# Editing a minibinder against a phosphate-binding protein

The surface this minibinder covers is a short helix and the loops around it, on a phosphate ABC transporter substrate-binding protein from Pseudomonadaceae. The patch mixes exposed hydrophobic side chains with serines and lysines. The binder is a helical protein of 91 residues.

Target sequence: MKPLLTAMFGATLATASTLASAEVAVIMNAGASAAPSQAEVANIFLGKDTSLKGLDQKGWNPTKERFYSALTNKNESQLKSYWSGLVFTGKGQPLQSVDDDAAVIAKVGSEANAIGYIDTSAVNDKVKVLFTLP

Starting binder sequence: SLKEELLAAAISVMREQIKNVELPEEVKIHRPEIIDLFESQYIKLFDQVGDVEEELIKLYKILSKNVIKQLDRLKNMKSSDEFEEYKDFLS

Every structure and effect here is computed by a model, and none is measured. Each mutant is made from, and compared with, the best design so far, called the reference. All edits are in the binder, and the starting design is the first reference.

## p.Phe38Met

Phe38, in the binder's second helix, rests against the target's Phe88. Can methionine take its place?

The mutant is a far poorer predicted binder, and the model cannot place it on the target with confidence. A flexible chain probably makes a poor substitute for a broad ring against another aromatic.

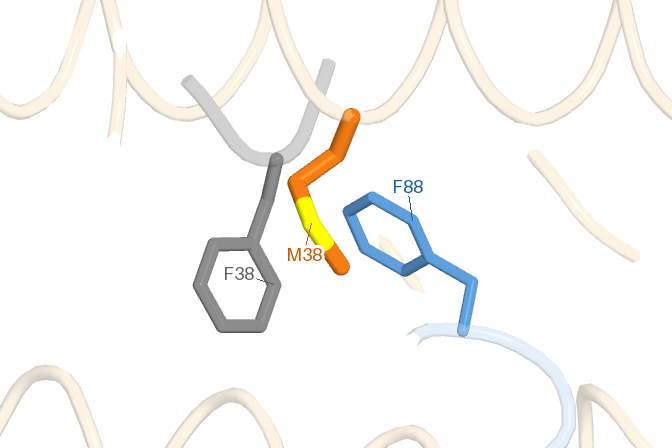
The p.Phe38Met edit beside target Phe88, with the old side chain in gray, the new one in orange and the target in blue. Dashes in these pictures mark polar contacts in a single prediction; the text follows the consensus of the predictions, so the two can differ.

## p.Phe89Glu

In the fourth helix, the binder's Phe89 lies against the target's Trp83, Pro94 and Leu95. What does an acid do here?

It is predicted to impair binding severely, leaving no reliable pose. Glutamate probably covers this hydrophobic patch poorly, and the target's nearby Asp56 may repel it.

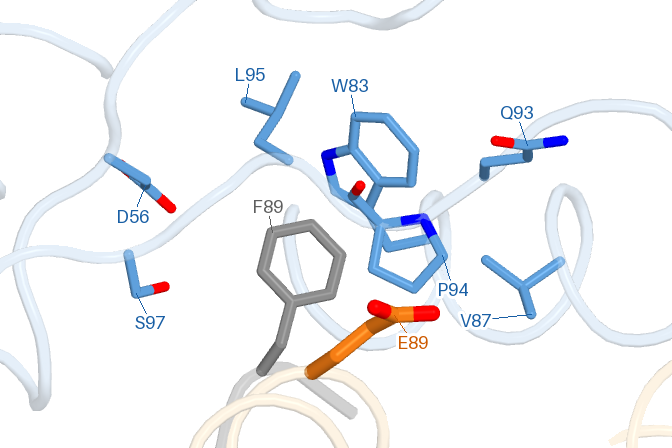
The p.Phe89Glu mutant laid onto the reference pose, with target Asp56, Trp83, Pro94 and Leu95 among the residues drawn.

## p.Ile62Leu and p.Ser91Gly

The binder's Ile62, in the third helix, touches target Thr89, while the backbone of its terminal Ser91 hydrogen-bonds to target Lys80. How do leucine and glycine fare together?

This mutant is a poorer predicted binder. Leucine still meets Thr89, but glycine only grazes Lys80, and binder Phe89 loses touch with target Leu95. A looser tail could be responsible, though the two edits cannot be separated.

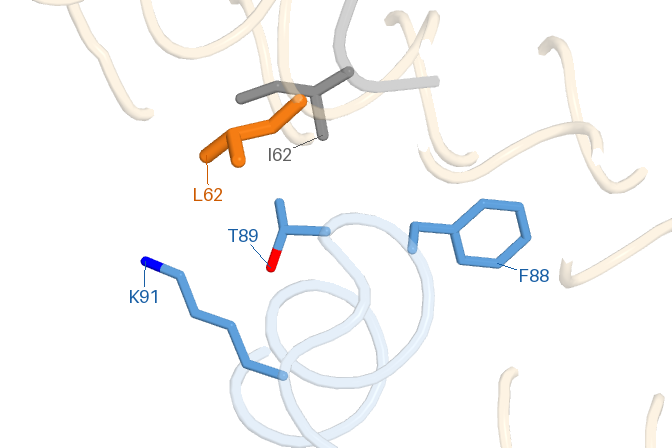
The p.Ile62Leu edit with target Phe88, Thr89 and Lys91.

## p.Gln70Lys

Gln70, in the binder's third helix, only brushes the target's Val87. What happens with lysine?

Predicted binding is greatly impaired, and the placement becomes uncertain. So light a contact does not explain the loss, although a charge may be unwelcome beside this hydrophobic surface.

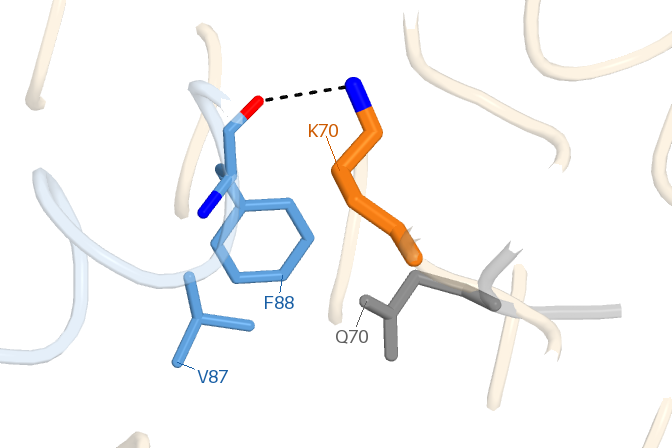
The p.Gln70Lys edit with target Val87 and Phe88.

## p.Asn66His

In the third helix, the binder's Asn66 hydrogen-bonds to the backbone of target Val87 and Phe88, and leans on target Phe88 and Thr89. Can histidine stand in?

The result is a much poorer predicted binder with no dependable pose. Histidine can form hydrogen bonds too, but its ring may be too bulky this close to the target's backbone.

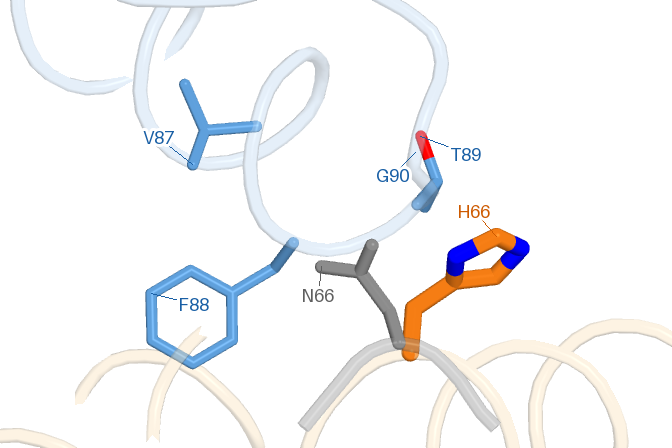
The p.Asn66His edit with target Val87, Phe88, Thr89 and Gly90.

## p.Phe89Leu

Does leucine suit the spot where binder Phe89 meets the target's Trp83, Pro94 and Leu95?

This edit is predicted to impair binding heavily, and no convincing complex emerges. Hydrophobicity alone seems insufficient, perhaps because leucine is too short to span the patch.

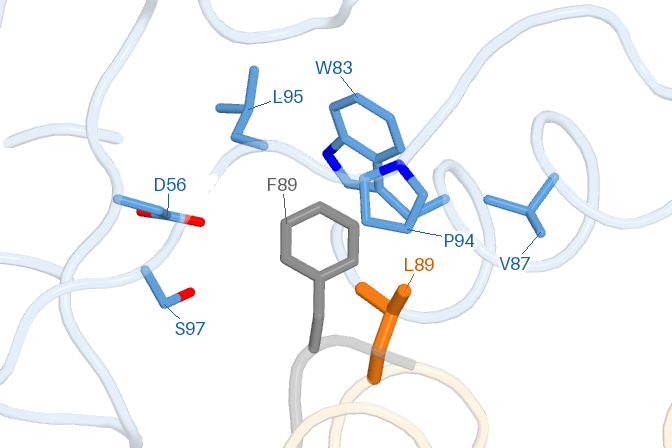
The p.Phe89Leu edit with target residues including Trp83, Pro94 and Leu95.

## p.Asn66Tyr

Binder Asn66 sits against the target's Val87, Phe88 and Thr89. What about tyrosine, with its aromatic ring and hydroxyl?

Tyrosine makes a far poorer predicted binder, again without a trustworthy pose. As with histidine, crowding is a plausible cause.

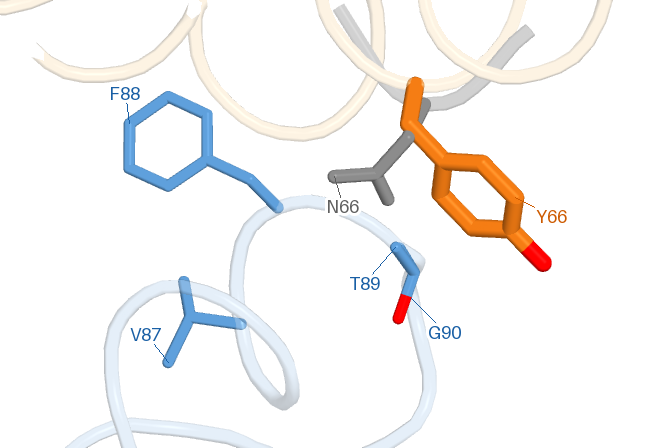
The p.Asn66Tyr mutant laid onto the reference pose, with target Val87, Phe88, Thr89 and Gly90.

## p.Asn66Phe and p.Asp88Tyr

Here the binder's Asn66 changes along with its Asp88, a fourth-helix residue that hydrogen-bonds to the backbone of target Gly59 and, through its own backbone, to target Lys80. What do two aromatics bring?

Together they are predicted to impair binding sharply, and the model settles on no clear arrangement. The result fits the other rings at position 66, but neither edit can be blamed alone.

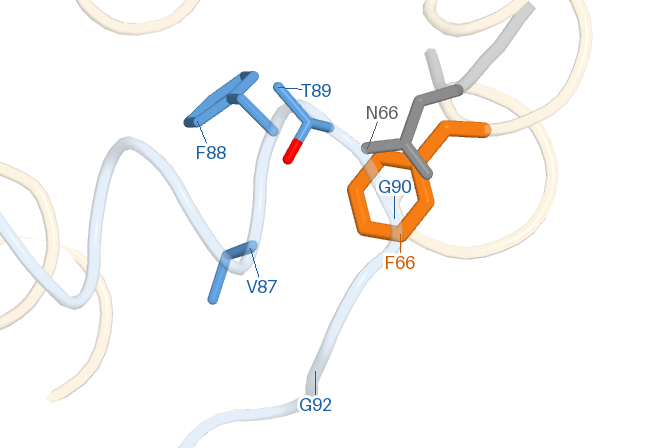
The p.Asn66Phe edit with target Val87, Phe88, Thr89, Gly90 and Gly92.

## p.Gln41Ile

Gln41, in the binder's second helix, hydrogen-bonds to target Ser84 and touches target Phe88. What follows from swapping its amide for isoleucine?

The mutant is a far better predicted binder and becomes the reference. Ile41 nestles against both Ser84 and Phe88, probably completing a hydrophobic cradle for the target's ring.

Other contacts shift too. Binder Gln70 now presses on target Val87 and Phe88, and binder Asp88 forms a salt bridge with target Lys80. Binder Asn66 gives up both backbone hydrogen bonds and its contact with Phe88, so those bonds appear dispensable.

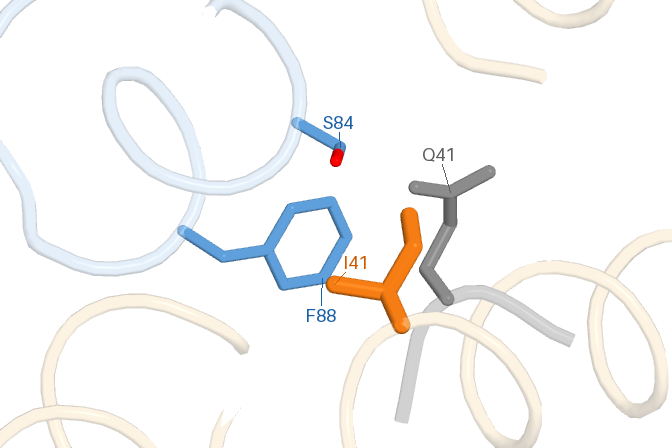
The p.Gln41Ile edit with target Ser84 and Phe88.

## p.Gly50Lys and p.Glu84Leu

Neither the binder's Gly50, in a loop, nor its Glu84, in the fourth helix, keeps a steady contact with the target. Does changing them to lysine and leucine matter?

The pair is predicted to improve binding, and both edits join the reference. Neither new residue engages the target, though binder Asn66 regains its contact with target Phe88. The effect may act through the binder's own fold, and cannot be assigned to either edit.

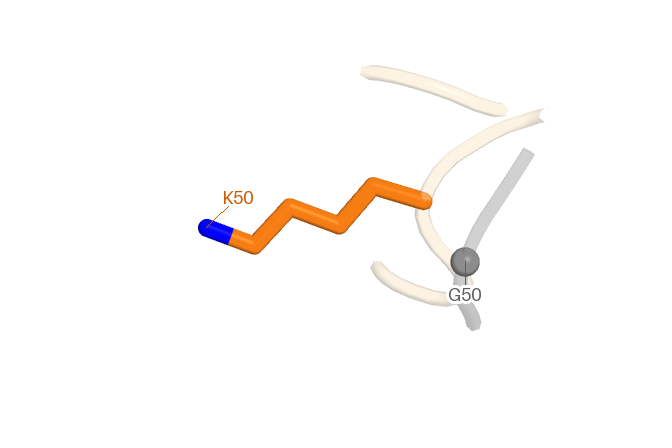
The p.Gly50Lys edit, with no target residue close enough to draw.

## p.Tyr86Asn

Tyr86, in the binder's fourth helix, just skims the target's Phe88. How does the smaller asparagine compare?

It gives a much poorer predicted binder. Asn86 only grazes target Pro94. Binder Leu45 leaves target Gly85, and binder Gln70 trades its packing on target Val87 and Phe88 for a hydrogen bond to the Val87 backbone. Binder Asn66 recovers its two backbone hydrogen bonds, yet these do not compensate. Tyrosine may brace the helices in a shape that packs well.

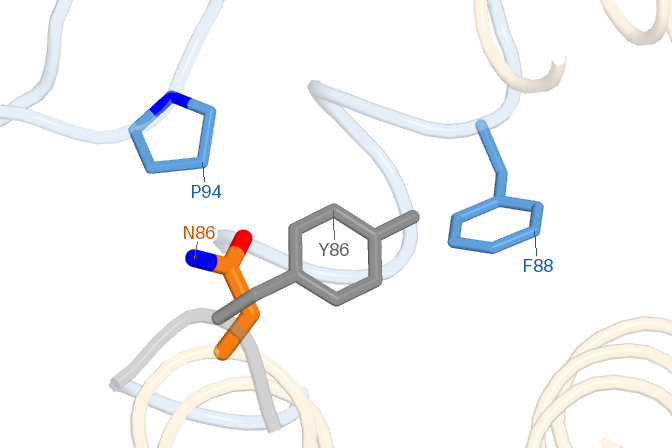
The p.Tyr86Asn edit with target Phe88 and Pro94.

## p.Glu85Asp

The binder's Glu85, also in the fourth helix, lies against target Lys58 and forms a salt bridge with it. What if the acid is one carbon shorter?

Aspartate is predicted to improve binding and is carried into the reference. It keeps the same contact and salt bridge, so the contacts do not explain the gain. A shorter chain might lose less freedom on pairing.

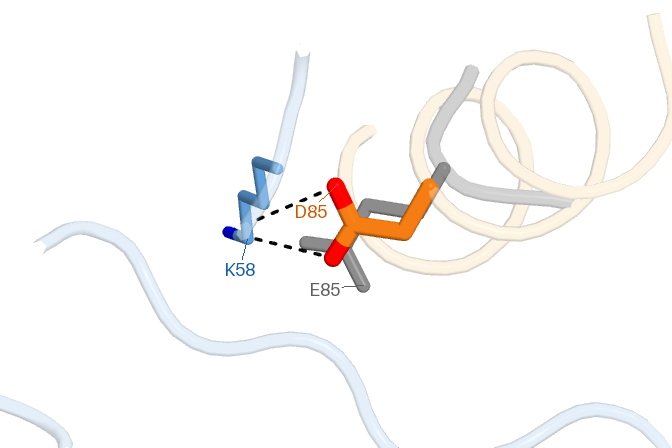
The p.Glu85Asp edit with target Lys58.

## p.Lys19Leu and p.Ile62Thr

Binder Lys19, in the first helix, has no lasting target contact, while binder Ile62 touches target Thr89. What do leucine and threonine do in their places?

Predicted binding is about the same, so the reference stands. Leu19 stays clear of the target and Thr62 still meets Thr89, perhaps because it shares isoleucine's branched shape.

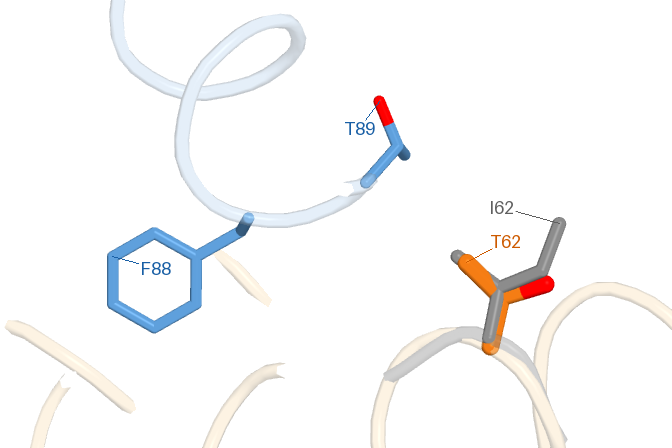
The p.Ile62Thr edit with target Phe88 and Thr89.

## p.Phe89Arg

In the current reference, binder Phe89 touches the target's Asp56 as well as its Trp83, Pro94 and Leu95. How does arginine behave here?

The mutant is a comparable predicted binder and is not adopted. Arg89 loses Trp83 but keeps the other three contacts, adding a salt bridge to Asp56 and hydrogen bonds to target Ser97 and the Leu95 backbone. Binder Leu90 picks up Trp83, while binder Asp85 exchanges its salt bridge with target Lys58 for a hydrogen bond to Ser97.

Gains and losses seem to cancel. Arginine has more reach than leucine and, unlike glutamate, complements Asp56, although those two were tested on an earlier reference.

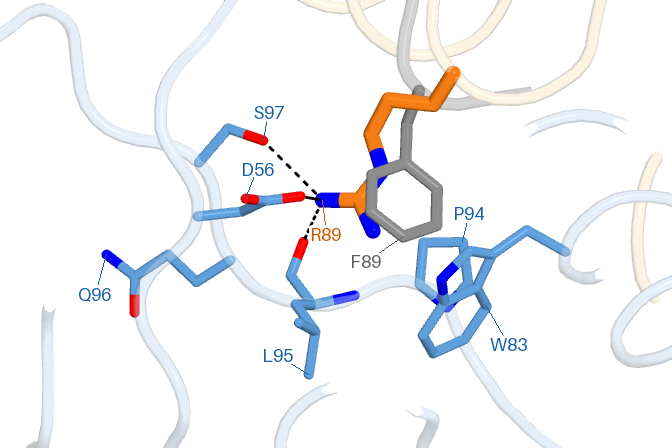
The p.Phe89Arg edit with target Asp56, Trp83, Pro94, Leu95, Gln96 and Ser97.

## p.Ile62Thr

What does threonine do on its own, where binder Ile62 meets target Thr89?

It leaves predicted binding essentially unchanged, and the reference keeps isoleucine. The contact survives, suggesting that this site does not need a fully hydrophobic residue.

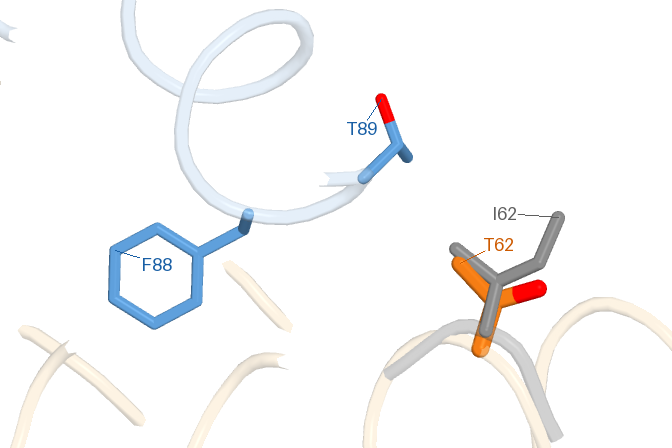
The p.Ile62Thr edit alone, with target Phe88 and Thr89.

## p.Ser64Leu

Ser64, in the binder's third helix, makes no regular contact with the target. Does leucine change anything?

This is neither a better nor a poorer predicted binder, and it is set aside. Leucine also finds no partner on the target, which probably explains the indifference.

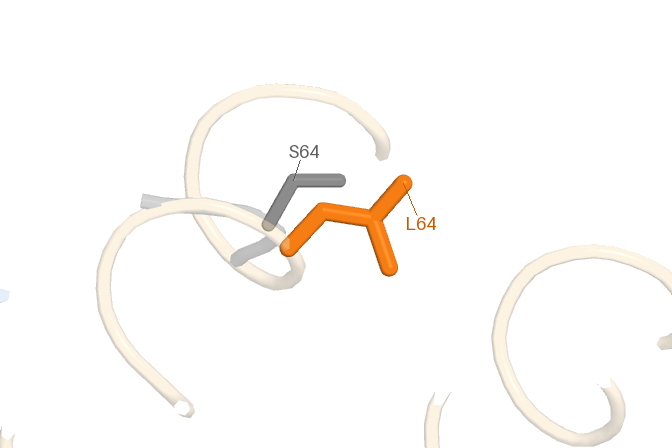
The p.Ser64Leu edit, with no target residue near enough to show.

## p.Asp36Glu

The binder's Asp36, in the second helix, holds no steady target contact either. What comes of lengthening it to glutamate?

Predicted binding holds level, and the reference stays. Glu36 remains off the interface. The salt bridge between binder Asp88 and target Lys80 disappears, hinting that it contributes little.

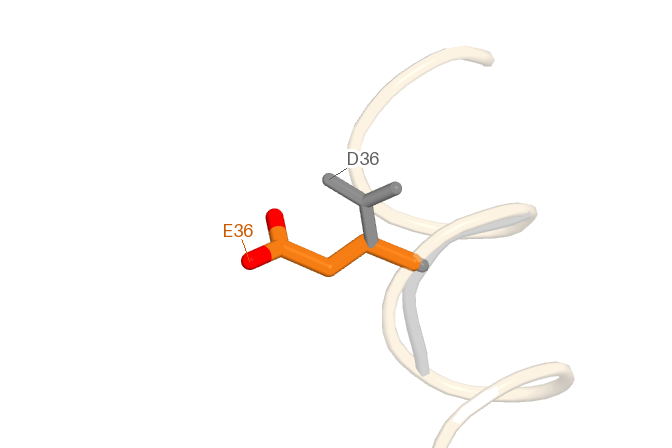
The p.Asp36Glu edit, with no target residue within drawing range.

## p.Glu33Asp and p.Phe89Arg

Binder Glu33, in the second helix, has no stable target contact, whereas binder Phe89 covers target Asp56, Trp83, Pro94 and Leu95. How do aspartate and arginine combine?

The mutant is a similar predicted binder and does not replace the reference. Asp33 stays away from the target. Arg89 again pairs with Asp56 and bonds to the Leu95 backbone, but loses Trp83 and Pro94 and approaches the like charge of target Lys64. Binder Asp85 again loses its salt bridge, so this looks like another even trade.

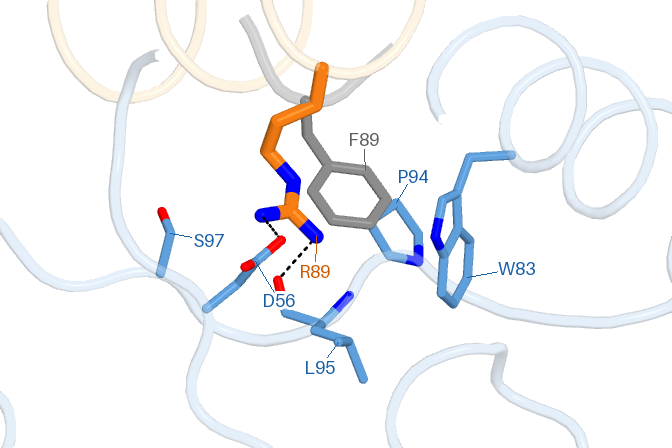
The p.Phe89Arg edit in this double mutant, with target Asp56, Trp83, Pro94, Leu95 and Ser97.

## The resulting design

The best design carries p.Gln41Ile, p.Gly50Lys, p.Glu84Leu and p.Glu85Asp. It is a far better predicted binder than the start, with a confidently modelled interface.

Its sequence: SLKEELLAAAISVMREQIKNVELPEEVKIHRPEIIDLFESIYIKLFDQVKDVEEELIKLYKILSKNVIKQLDRLKNMKSSDEFLDYKDFLS

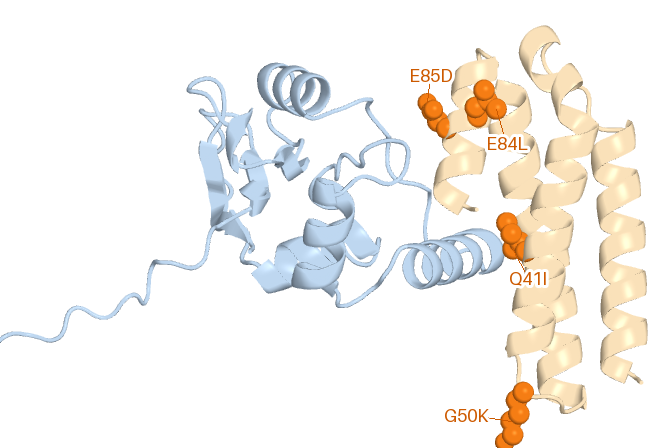
The whole complex, with the target in pale blue, the binder in pale orange and the side chains that differ from the start as orange spheres.

## What this target wants

Above all, the predictions favor enclosing the target's Phe88, here with the binder's Phe38, Ile41, Tyr42, Leu63, Asn66 and Gln70. They prefer phenylalanine to methionine at binder position 38, and hydrophobic isoleucine to glutamine at 41. Close packing appears to matter more than added hydrogen bonds.

Over the target's Trp83, Pro94 and Leu95, they favor a large side chain at binder position 89: phenylalanine or, in the improved design, arginine that reaches target Asp56. Opposite target Lys58, aspartate is preferred to glutamate at binder position 85. Binder position 62 accepts isoleucine or threonine.

The changes to avoid in the binder are rings at 66, lysine at 70, leucine or glutamate at 89, and shrinking Tyr86 to asparagine. The last of these shows that a residue with hardly any target contact can still matter greatly to predicted binding.